# Editing a nanobody against a DUF3617 protein

The target was a DUF3617 domain-containing protein from the Telluria group.

Target sequence: MHKLRLPMFVACIYLALLAHGSESESHGLDQWNTLRGSYVIHSGGTAYAEPPTKADSALTVHFEGKAAKEVFDQIGPDAKVKCSSEQGDRERTKKGVSCIYTAKLNNRKDSHYTCWVGINLRTGDGDVRVSC

Starting nanobody, numbered sequentially along the chain: EVQLVESGGGVVQPGRSLRLSCAASGFTISSHFMHWVRQAPGKGLEWIGNIGKDGSTKYNPSLKSLVTISRDDSTNTLYLQMNSLRAEDTAIYYCARSHGYDVAVIESVFDYWGKGTLVTVSS

Predicted complex (target, then binder):
Amino acid sequence: MHKLRLPMFVACIYLALLAHGSESESHGLDQWNTLRGSYVIHSGGTAYAEPPTKADSALTVHFEGKAAKEVFDQIGPDAKVKCSSEQGDRERTKKGVSCIYTAKLNNRKDSHYTCWVGINLRTGDGDVRVSC
Amino acid sequence: EVQLVESGGGVVQPGRSLRLSCAASGFTISSHFMHWVRQAPGKGLEWIGNIGKDGSTKYNPSLKSLVTISRDDSTNTLYLQMNSLRAEDTAIYYCARSHGYDVAVIESVFDYWGKGTLVTVSS
Repeated sequence: MHKLRLPMFVACIYLALLAHGSESESHGLDQWNTLRGSYVIHSGGTAYAEPPTKADSALTVHFEGKAAKEVFDQIGPDAKVKCSSEQGDRERTKKGVSCIYTAKLNNRKDSHYTCWVGINLRTGDGDVRVSC
Repeated sequence: EVQLVESGGGVVQPGRSLRLSCAASGFTISSHFMHWVRQAPGKGLEWIGNIGKDGSTKYNPSLKSLVTISRDDSTNTLYLQMNSLRAEDTAIYYCARSHGYDVAVIESVFDYWGKGTLVTVSS
């Protein structure tokens, strides 16, 4: 009966549709997250971000929340010498990224993670310009 | 509990000088970057300058000839000296503390603010 071939073809399509839906839902969306942050394109440091010039152009991106915690967790270890003297505060730094954990021991619900990413736009190199 | 309390605001005539104070409690001001920020009516926040842990100061280039930031570690007090005041200097003036980083104008990096003191420059 040629109908056996038709049921198998329909079954394969049906299974492929189920597998596609299941795989798409479980794999694709989990790896990309919304980033809530701010950026500036500037010259000099971040204390007062002046407009970029031909000689000096940098991107600084600032973000907090889940994204900052995830980056913080990946760039360890904690710095031994910290900018903050507040008890419980932690810092982690690489060439193009700097992150802090603000403990807020007097009000722990306000504890949070903050990160900066810095890129020298003339060279493409990591260049965090947030300093002590 | 960390607190910042600004004082010294009021009505002042153009061309005069004014010194604002910011009393800090709950922390030592020399352990952080301390900032002055102002907001004129209907405008956004404008960073005035800061003083770092080592006492070094940085200023908004447009204001640096008119303002001086200092602190007194023995009284845990931050100061803003303003000279040659103009009508456009009318604003609420805030002191703010950052996380020990030298970053300005990103509101989230100021972990504590004062309530502000109003300066009105008017004849």

Every structure and binding effect here was computed rather than measured, so read each as a prediction.

## Variant 1

With Phe33 to Asp in CDR1, plus Arg97 to Asn and Tyr112 to Trp in CDR3, predicted recognition of the target was poorer than in the starting design. That design remained the incumbent, the best so far and the base for the next variant.

Phe33 had rested on target Cys132, Arg97 had formed a salt bridge with target Glu86, and Tyr112 had leaned on target Lys104. Losing aromatic packing or the charge pair may have hurt, but no reliable pose emerged to show this.

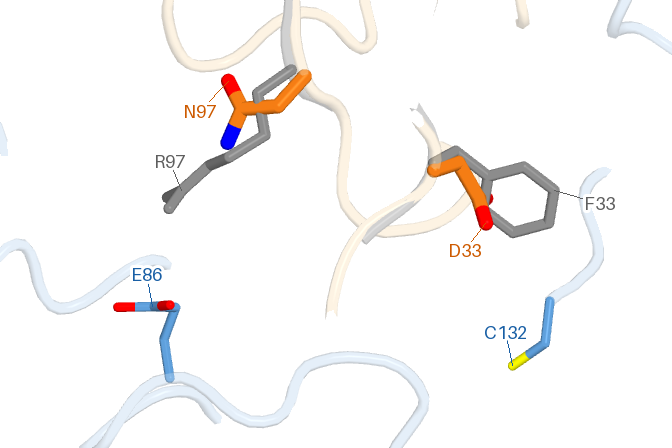
Phe33 to Asp and Arg97 to Asn, overlaid on the earlier pose near target Glu86 and Cys132, with old side chains gray, new ones orange and target residues blue. Each close-up shows one of several predicted models, with close polar atoms joined by dashes; a bond that most other predictions lack is treated as absent in the text.

## Variant 2

The predicted outcome of Gly100 to Ala, Tyr101 to Phe and Val103 to Ile, all in CDR3, was a loss of engagement.

Gly100 had grazed the target, while Tyr101 and Val103 covered a hydrophobic patch including target Ile100, Trp116 and Val130. Phenylalanine lacks the hydroxyl that let Tyr101 hydrogen-bond to target Glu91. That was one possible cost, though the variant's placement was uncertain.

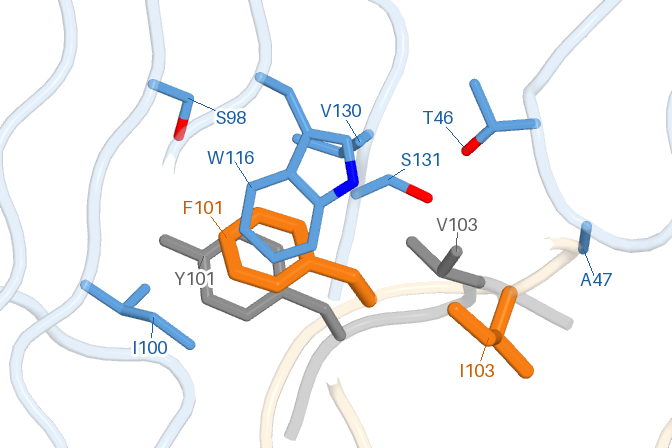
Tyr101 to Phe and Val103 to Ile beside target Ile100, Trp116 and Val130.

## Variant 3

The Val103 to Ile variant, built from the incumbent, was predicted to be the weaker binder.

Valine had nestled against target Trp116 and Val130, and isoleucine yielded no dependable pose. Since the edit added just one carbon, the fit may have been tight in this version of the loop.

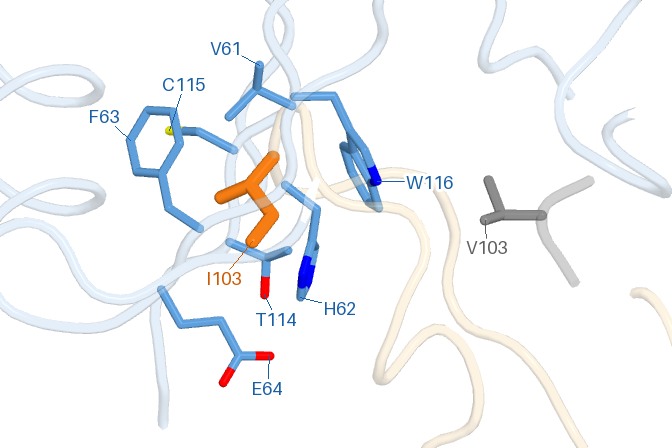
Val103 to Ile, overlaid on the earlier pose near target His62, Thr114 and Trp116.

## Variant 4

In the Val109 to Leu variant, modelled recognition was about equal to that of the incumbent, which stayed.

Both side chains lay against target Trp116, suggesting room for a larger hydrophobic group at this CDR3 position. Elsewhere, binder Ala104 gained a backbone hydrogen bond with target Ala47, while binder Ser108 lost its bond to target His62.

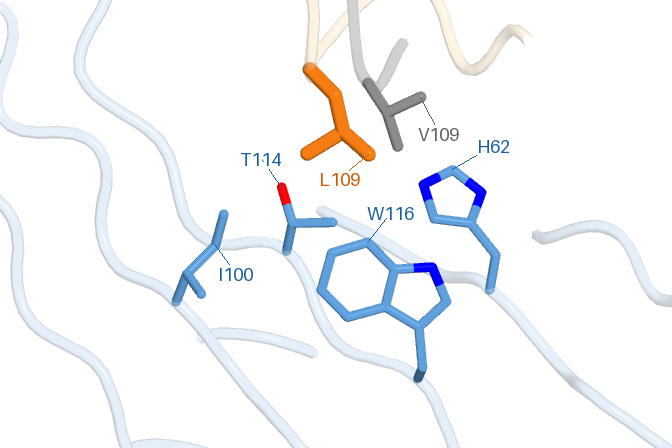
Val109 to Leu among target His62, Ile100, Thr114 and Trp116.

## Variant 5

The computed outcome of Asp102 to Glu, Val109 to Asp and Asp111 to Phe in CDR3 was essentially no change in engagement, and the edits were dropped.

Glu102 kept the negative charge and added a hydrogen bond to target Ser131, but lost the backbone bond to target Ala47. Asp109 only brushed target Trp116. Phe111 traded a backbone bond to target Lys104 for packing against target Thr102 and His112. Other hydrogen bonds disappeared too, so gains and losses may have cancelled.

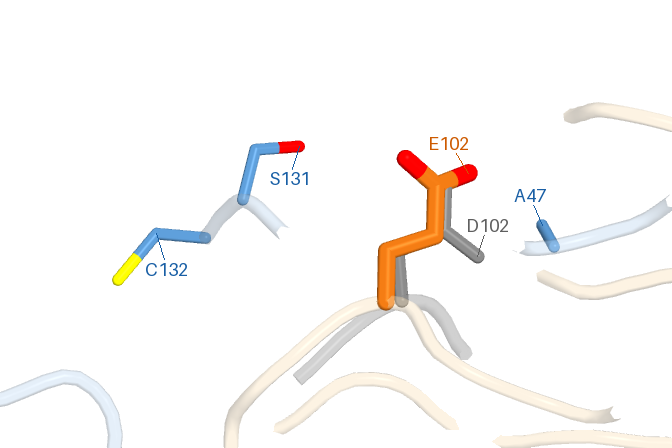
Asp102 to Glu beside target Ala47, Ser131 and Cys132.

## Variant 6

Adding Gly100 to Gln, Tyr101 to Met and Asp111 to Phe to the incumbent gave a weaker predicted binder.

Its contacts could not be assigned reliably. Phe111 had been tolerated in variant 5, which cast suspicion on the other edits. Glutamine may have crowded the spot where glycine skimmed target Cys83, Ser131 and Cys132, and methionine could not donate tyrosine's hydrogen bond to target Glu91.

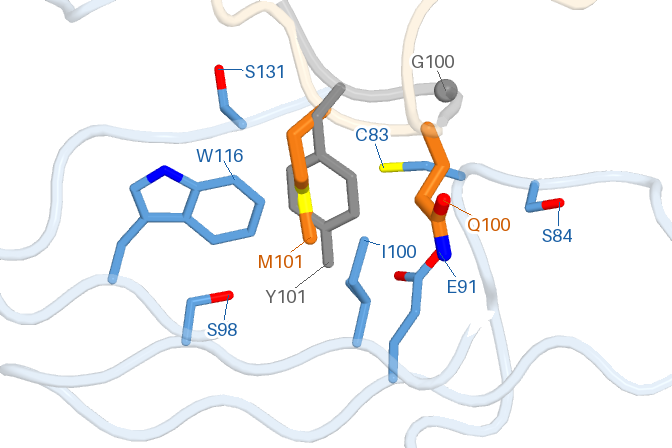
Tyr101 to Met and Gly100 to Gln near target Cys83, Glu91 and Ser131.

## Variant 7

With Lys53 to His in CDR2, plus Val103 to Ala and Tyr112 to Trp, predicted recognition was poorer than in the incumbent.

Histidine might not reach the backbone of target Cys83 as lysine had, alanine offered less surface to target Trp116 and Val130, and tryptophan added bulk where tyrosine had met target Lys104. Without a trustworthy pose, these remained guesses.

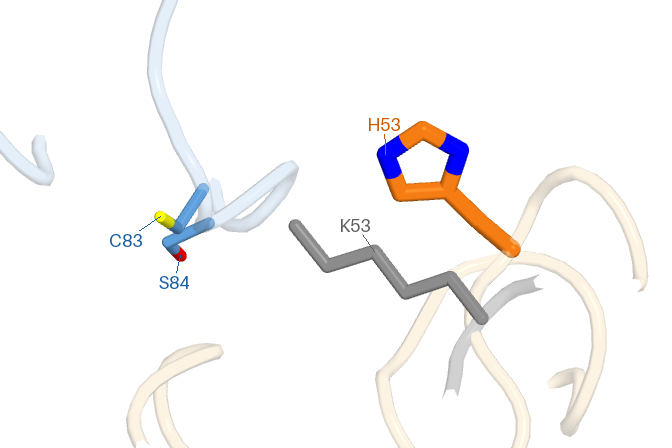
Lys53 to His beside target Cys83 and Ser84.

## Variant 8

For engagement of the target, the expected result of Arg97 to Asn, Ala104 to Val and Ile106 to Phe was a loss.

These CDR3 edits again removed the arginine paired with target Glu86. They also enlarged residues that had sat against target Ala47 and His62, where space may have been limited. No clear binding arrangement emerged, and no edit could be singled out.

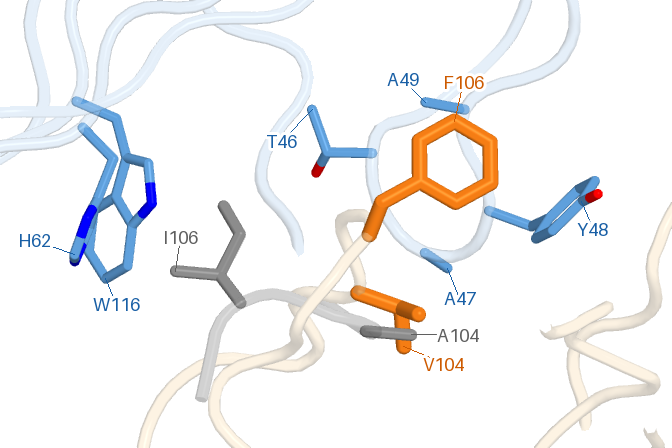
Ala104 to Val and Ile106 to Phe near target Thr46, Ala47 and His62.

## Variant 9

Made from the incumbent, the Val103 to Thr variant was modelled as the weaker binder.

Threonine resembles valine in shape but replaces a methyl with a hydroxyl. Although the new pose was uncertain, the result suggested that target Trp116 and Val130 favored a nonpolar neighbour.

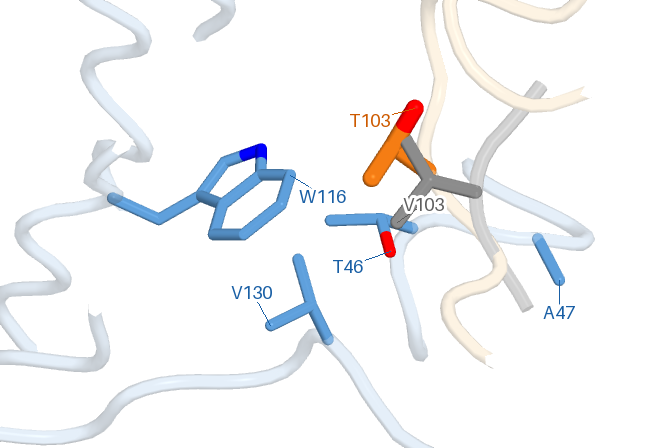
Val103 to Thr among target Thr46, Ala47, Trp116 and Val130.

## Variant 10

In the variant combining Lys53 to Met, His99 to Ala and Ile106 to Tyr, computed recognition fell below the incumbent's.

Methionine could not replace lysine's hydrogen bond to target Cys83. In CDR3, alanine removed a ring that had touched target Ile100 and bonded to target Thr102, while tyrosine added bulk where isoleucine had met target His62. The modelled complex was too uncertain to say which mattered.

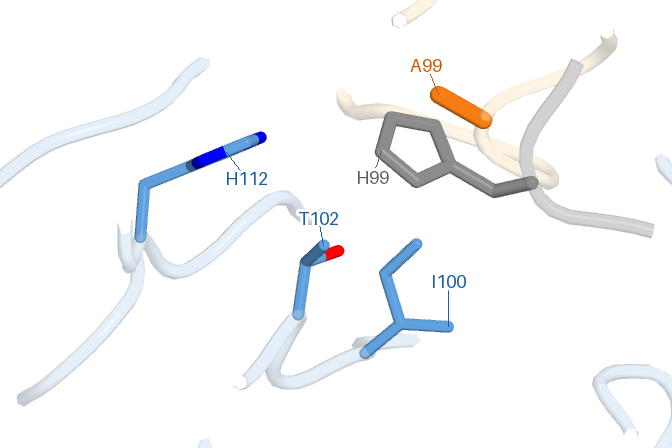
His99 to Ala, overlaid on the earlier pose near target Ile100, Thr102 and His112.

## Variant 11

The predicted outcome of Asp102 to Asn was a large improvement in engagement, and this variant became the incumbent.

Asn102 kept the backbone pairing with target Ala47 and Ser131 and added a backbone hydrogen bond to target Thr46. The pose shifted: binder His32 settled against target Ser85, binder Phe33 reached target Cys83, and binder Asn50 bonded to the backbone of target Cys132. In exchange, binder Lys53 lost its bond to target Cys83, and binder His99 left target Thr102.

Asparagine is nearly the same size as aspartate but neutral, so shedding the negative charge probably helped. A carboxylate is costly to tuck into an interface without a positive partner.

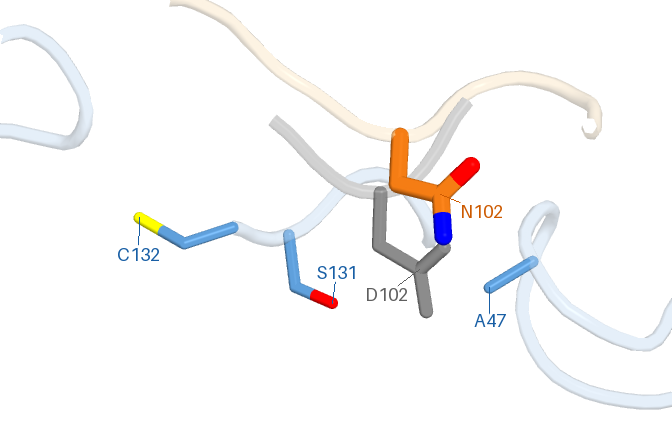
Asp102 to Asn beside target Ala47, Ser131 and Cys132.

## Variant 12

The Tyr101 to Lys, Val103 to Ile and Phe110 to Tyr variant was built from the new incumbent. It was the stronger predicted binder, and all three CDR3 edits were carried forward.

Lys101 replaced tyrosine's hydrogen bond to target Glu91 with a salt bridge, keeping a bond to target Ser98 but not to target Thr93. Its long hydrocarbon stem still lay along target Cys83, Ile100, Trp116 and Val130. Ile103 touched target Trp116 but lost target Val130, position 110 still made no lasting contact, and binder Val105 newly met target Ala47.

The salt bridge was a plausible source of the gain, though no variant isolated it. Ile103 had hurt on its own in variant 3, so it either suited the changed loop or was outweighed.

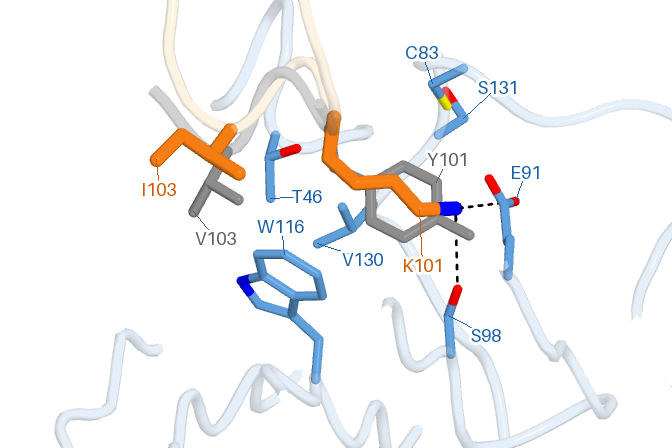
Tyr101 to Lys and Val103 to Ile near target Glu91, Ser98, Trp116 and Val130.

## Variant 13

With His35 to Ile in CDR1, plus Lys101 to Ile and Val105 to Met, predicted recognition was far poorer than in the incumbent.

Ile101 still touched target Cys83 and Trp116 but lost the polar links to target Glu91 and Ser98. Met105 left target Ala47, Ile35 lost histidine's faint contact with target Cys132, and the pose moved. A new salt bridge from binder Lys58 to target Glu50 did not compensate. Losing lysine's reach and charge was a likely contributor.

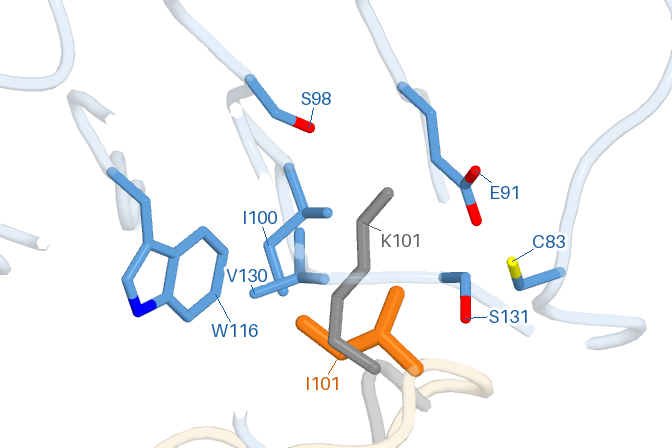
Lys101 to Ile among target Cys83, Glu91, Ser98 and Trp116.

## Variant 14

The modelled outcome of Ser31 to Gly in CDR1, with Asn102 to Asp and Val105 to Thr, was a large loss of engagement.

Positions 31 and 102 kept their backbone hydrogen bonds, but positions 102 and 105 both stopped packing against target Ala47. Binder His32 and Phe33 also lost packing against target Ser85 and Val81, respectively. This fitted a penalty for negative charge at 102, though the other edits may have contributed.

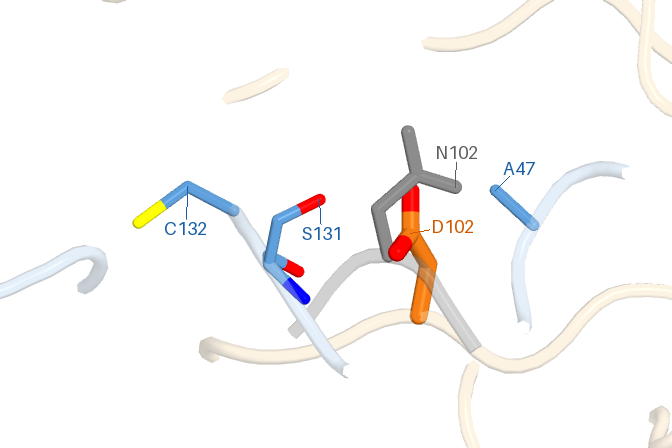
Asn102 to Asp beside target Ala47, Ser131 and Cys132.

## Variant 15

Introducing His32 to Tyr into the incumbent gave a far weaker predicted binder.

This CDR1 histidine had rested against target Ser85, and tyrosine left the nanobody without a well-defined placement. The larger ring may not have fitted against that target loop.

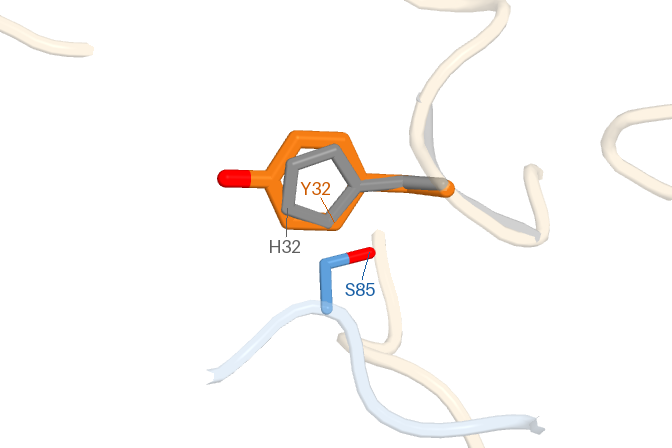
His32 to Tyr, overlaid on the earlier pose beside target Ser85.

## Variant 16

In the Asn102 to Ala variant, computed recognition was poorer than in the incumbent.

The backbone bonds to target Thr46 and Ser131 survived, but neither Ala102 nor binder Val105 packed against target Ala47. Neutrality alone therefore seemed insufficient: asparagine's larger side chain probably supplied packing and helped shape the loop.

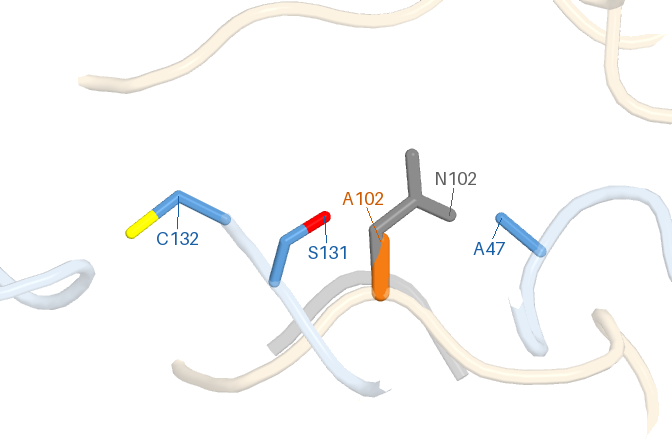
Asn102 to Ala beside target Ala47, Ser131 and Cys132.

## Variant 17

The predicted outcome of Phe33 to Trp was a large loss of engagement.

Phenylalanine had spanned target Val81, Cys83 and Cys132, whereas tryptophan retained only Cys132. New contacts from binder Ile103 to target Val130 and from binder Ala104 to target Thr46 did not make up for it. The bulkier indole apparently could not lie across the same surface.

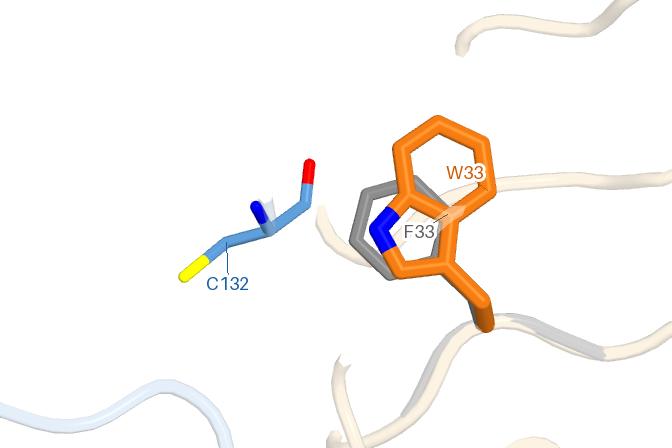
Phe33 to Trp beside target Cys132, with the old binder overlaid on the new pose.

## The resulting design

The overall best was variant 12, carrying Tyr101 to Lys, Asp102 to Asn, Val103 to Ile and Phe110 to Tyr. It was predicted to bind far better than the start, with moderate confidence in its modelled interface.

Final sequence: EVQLVESGGGVVQPGRSLRLSCAASGFTISSHFMHWVRQAPGKGLEWIGNIGKDGSTKYNPSLKSLVTISRDDSTNTLYLQMNSLRAEDTAIYYCARSHGKNIAVIESVYDYWGKGTLVTVSS

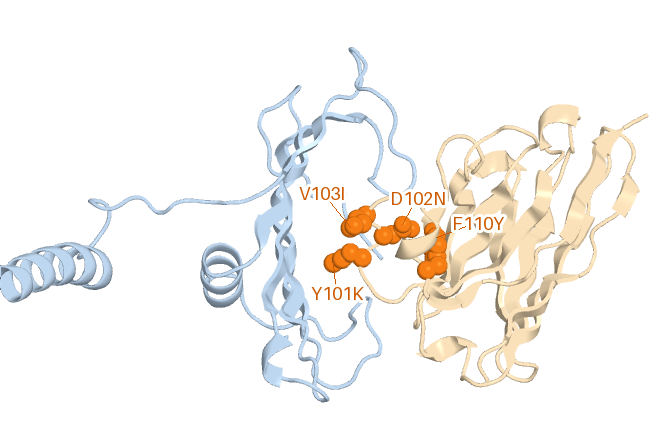
The final complex, with the target pale blue, the binder pale orange and side chains that differ from the start as orange spheres.

## What this target wants from a binder

The predictions favored an interface centred on CDR3 positions 101 to 103. At 101, the best design used lysine, whose long stem crossed the hydrophobic patch and whose charge met target Glu91. At 102, the clearest preference was for neutral asparagine, packed against target Ala47 with its backbone paired to target Ser131. Position 103 suited a branched nonpolar residue against target Trp116, with isoleucine succeeding only alongside other edits.

In CDR1, the models favored histidine at 32 against target Ser85 and phenylalanine at 33 across target Val81, Cys83 and Cys132. Binder Asn50 and Lys53 added hydrogen bonds, and framework Trp47, Asn60 and Pro61 surrounded target Tyr48, though none of these supporting residues was tested alone.

The predictions argued against aspartate or alanine at 102, polar threonine at 103, and larger rings at 32 or 33. More tentatively, since the evidence came from combined edits, they disfavored purely nonpolar residues at 101 and replacements for Gly100.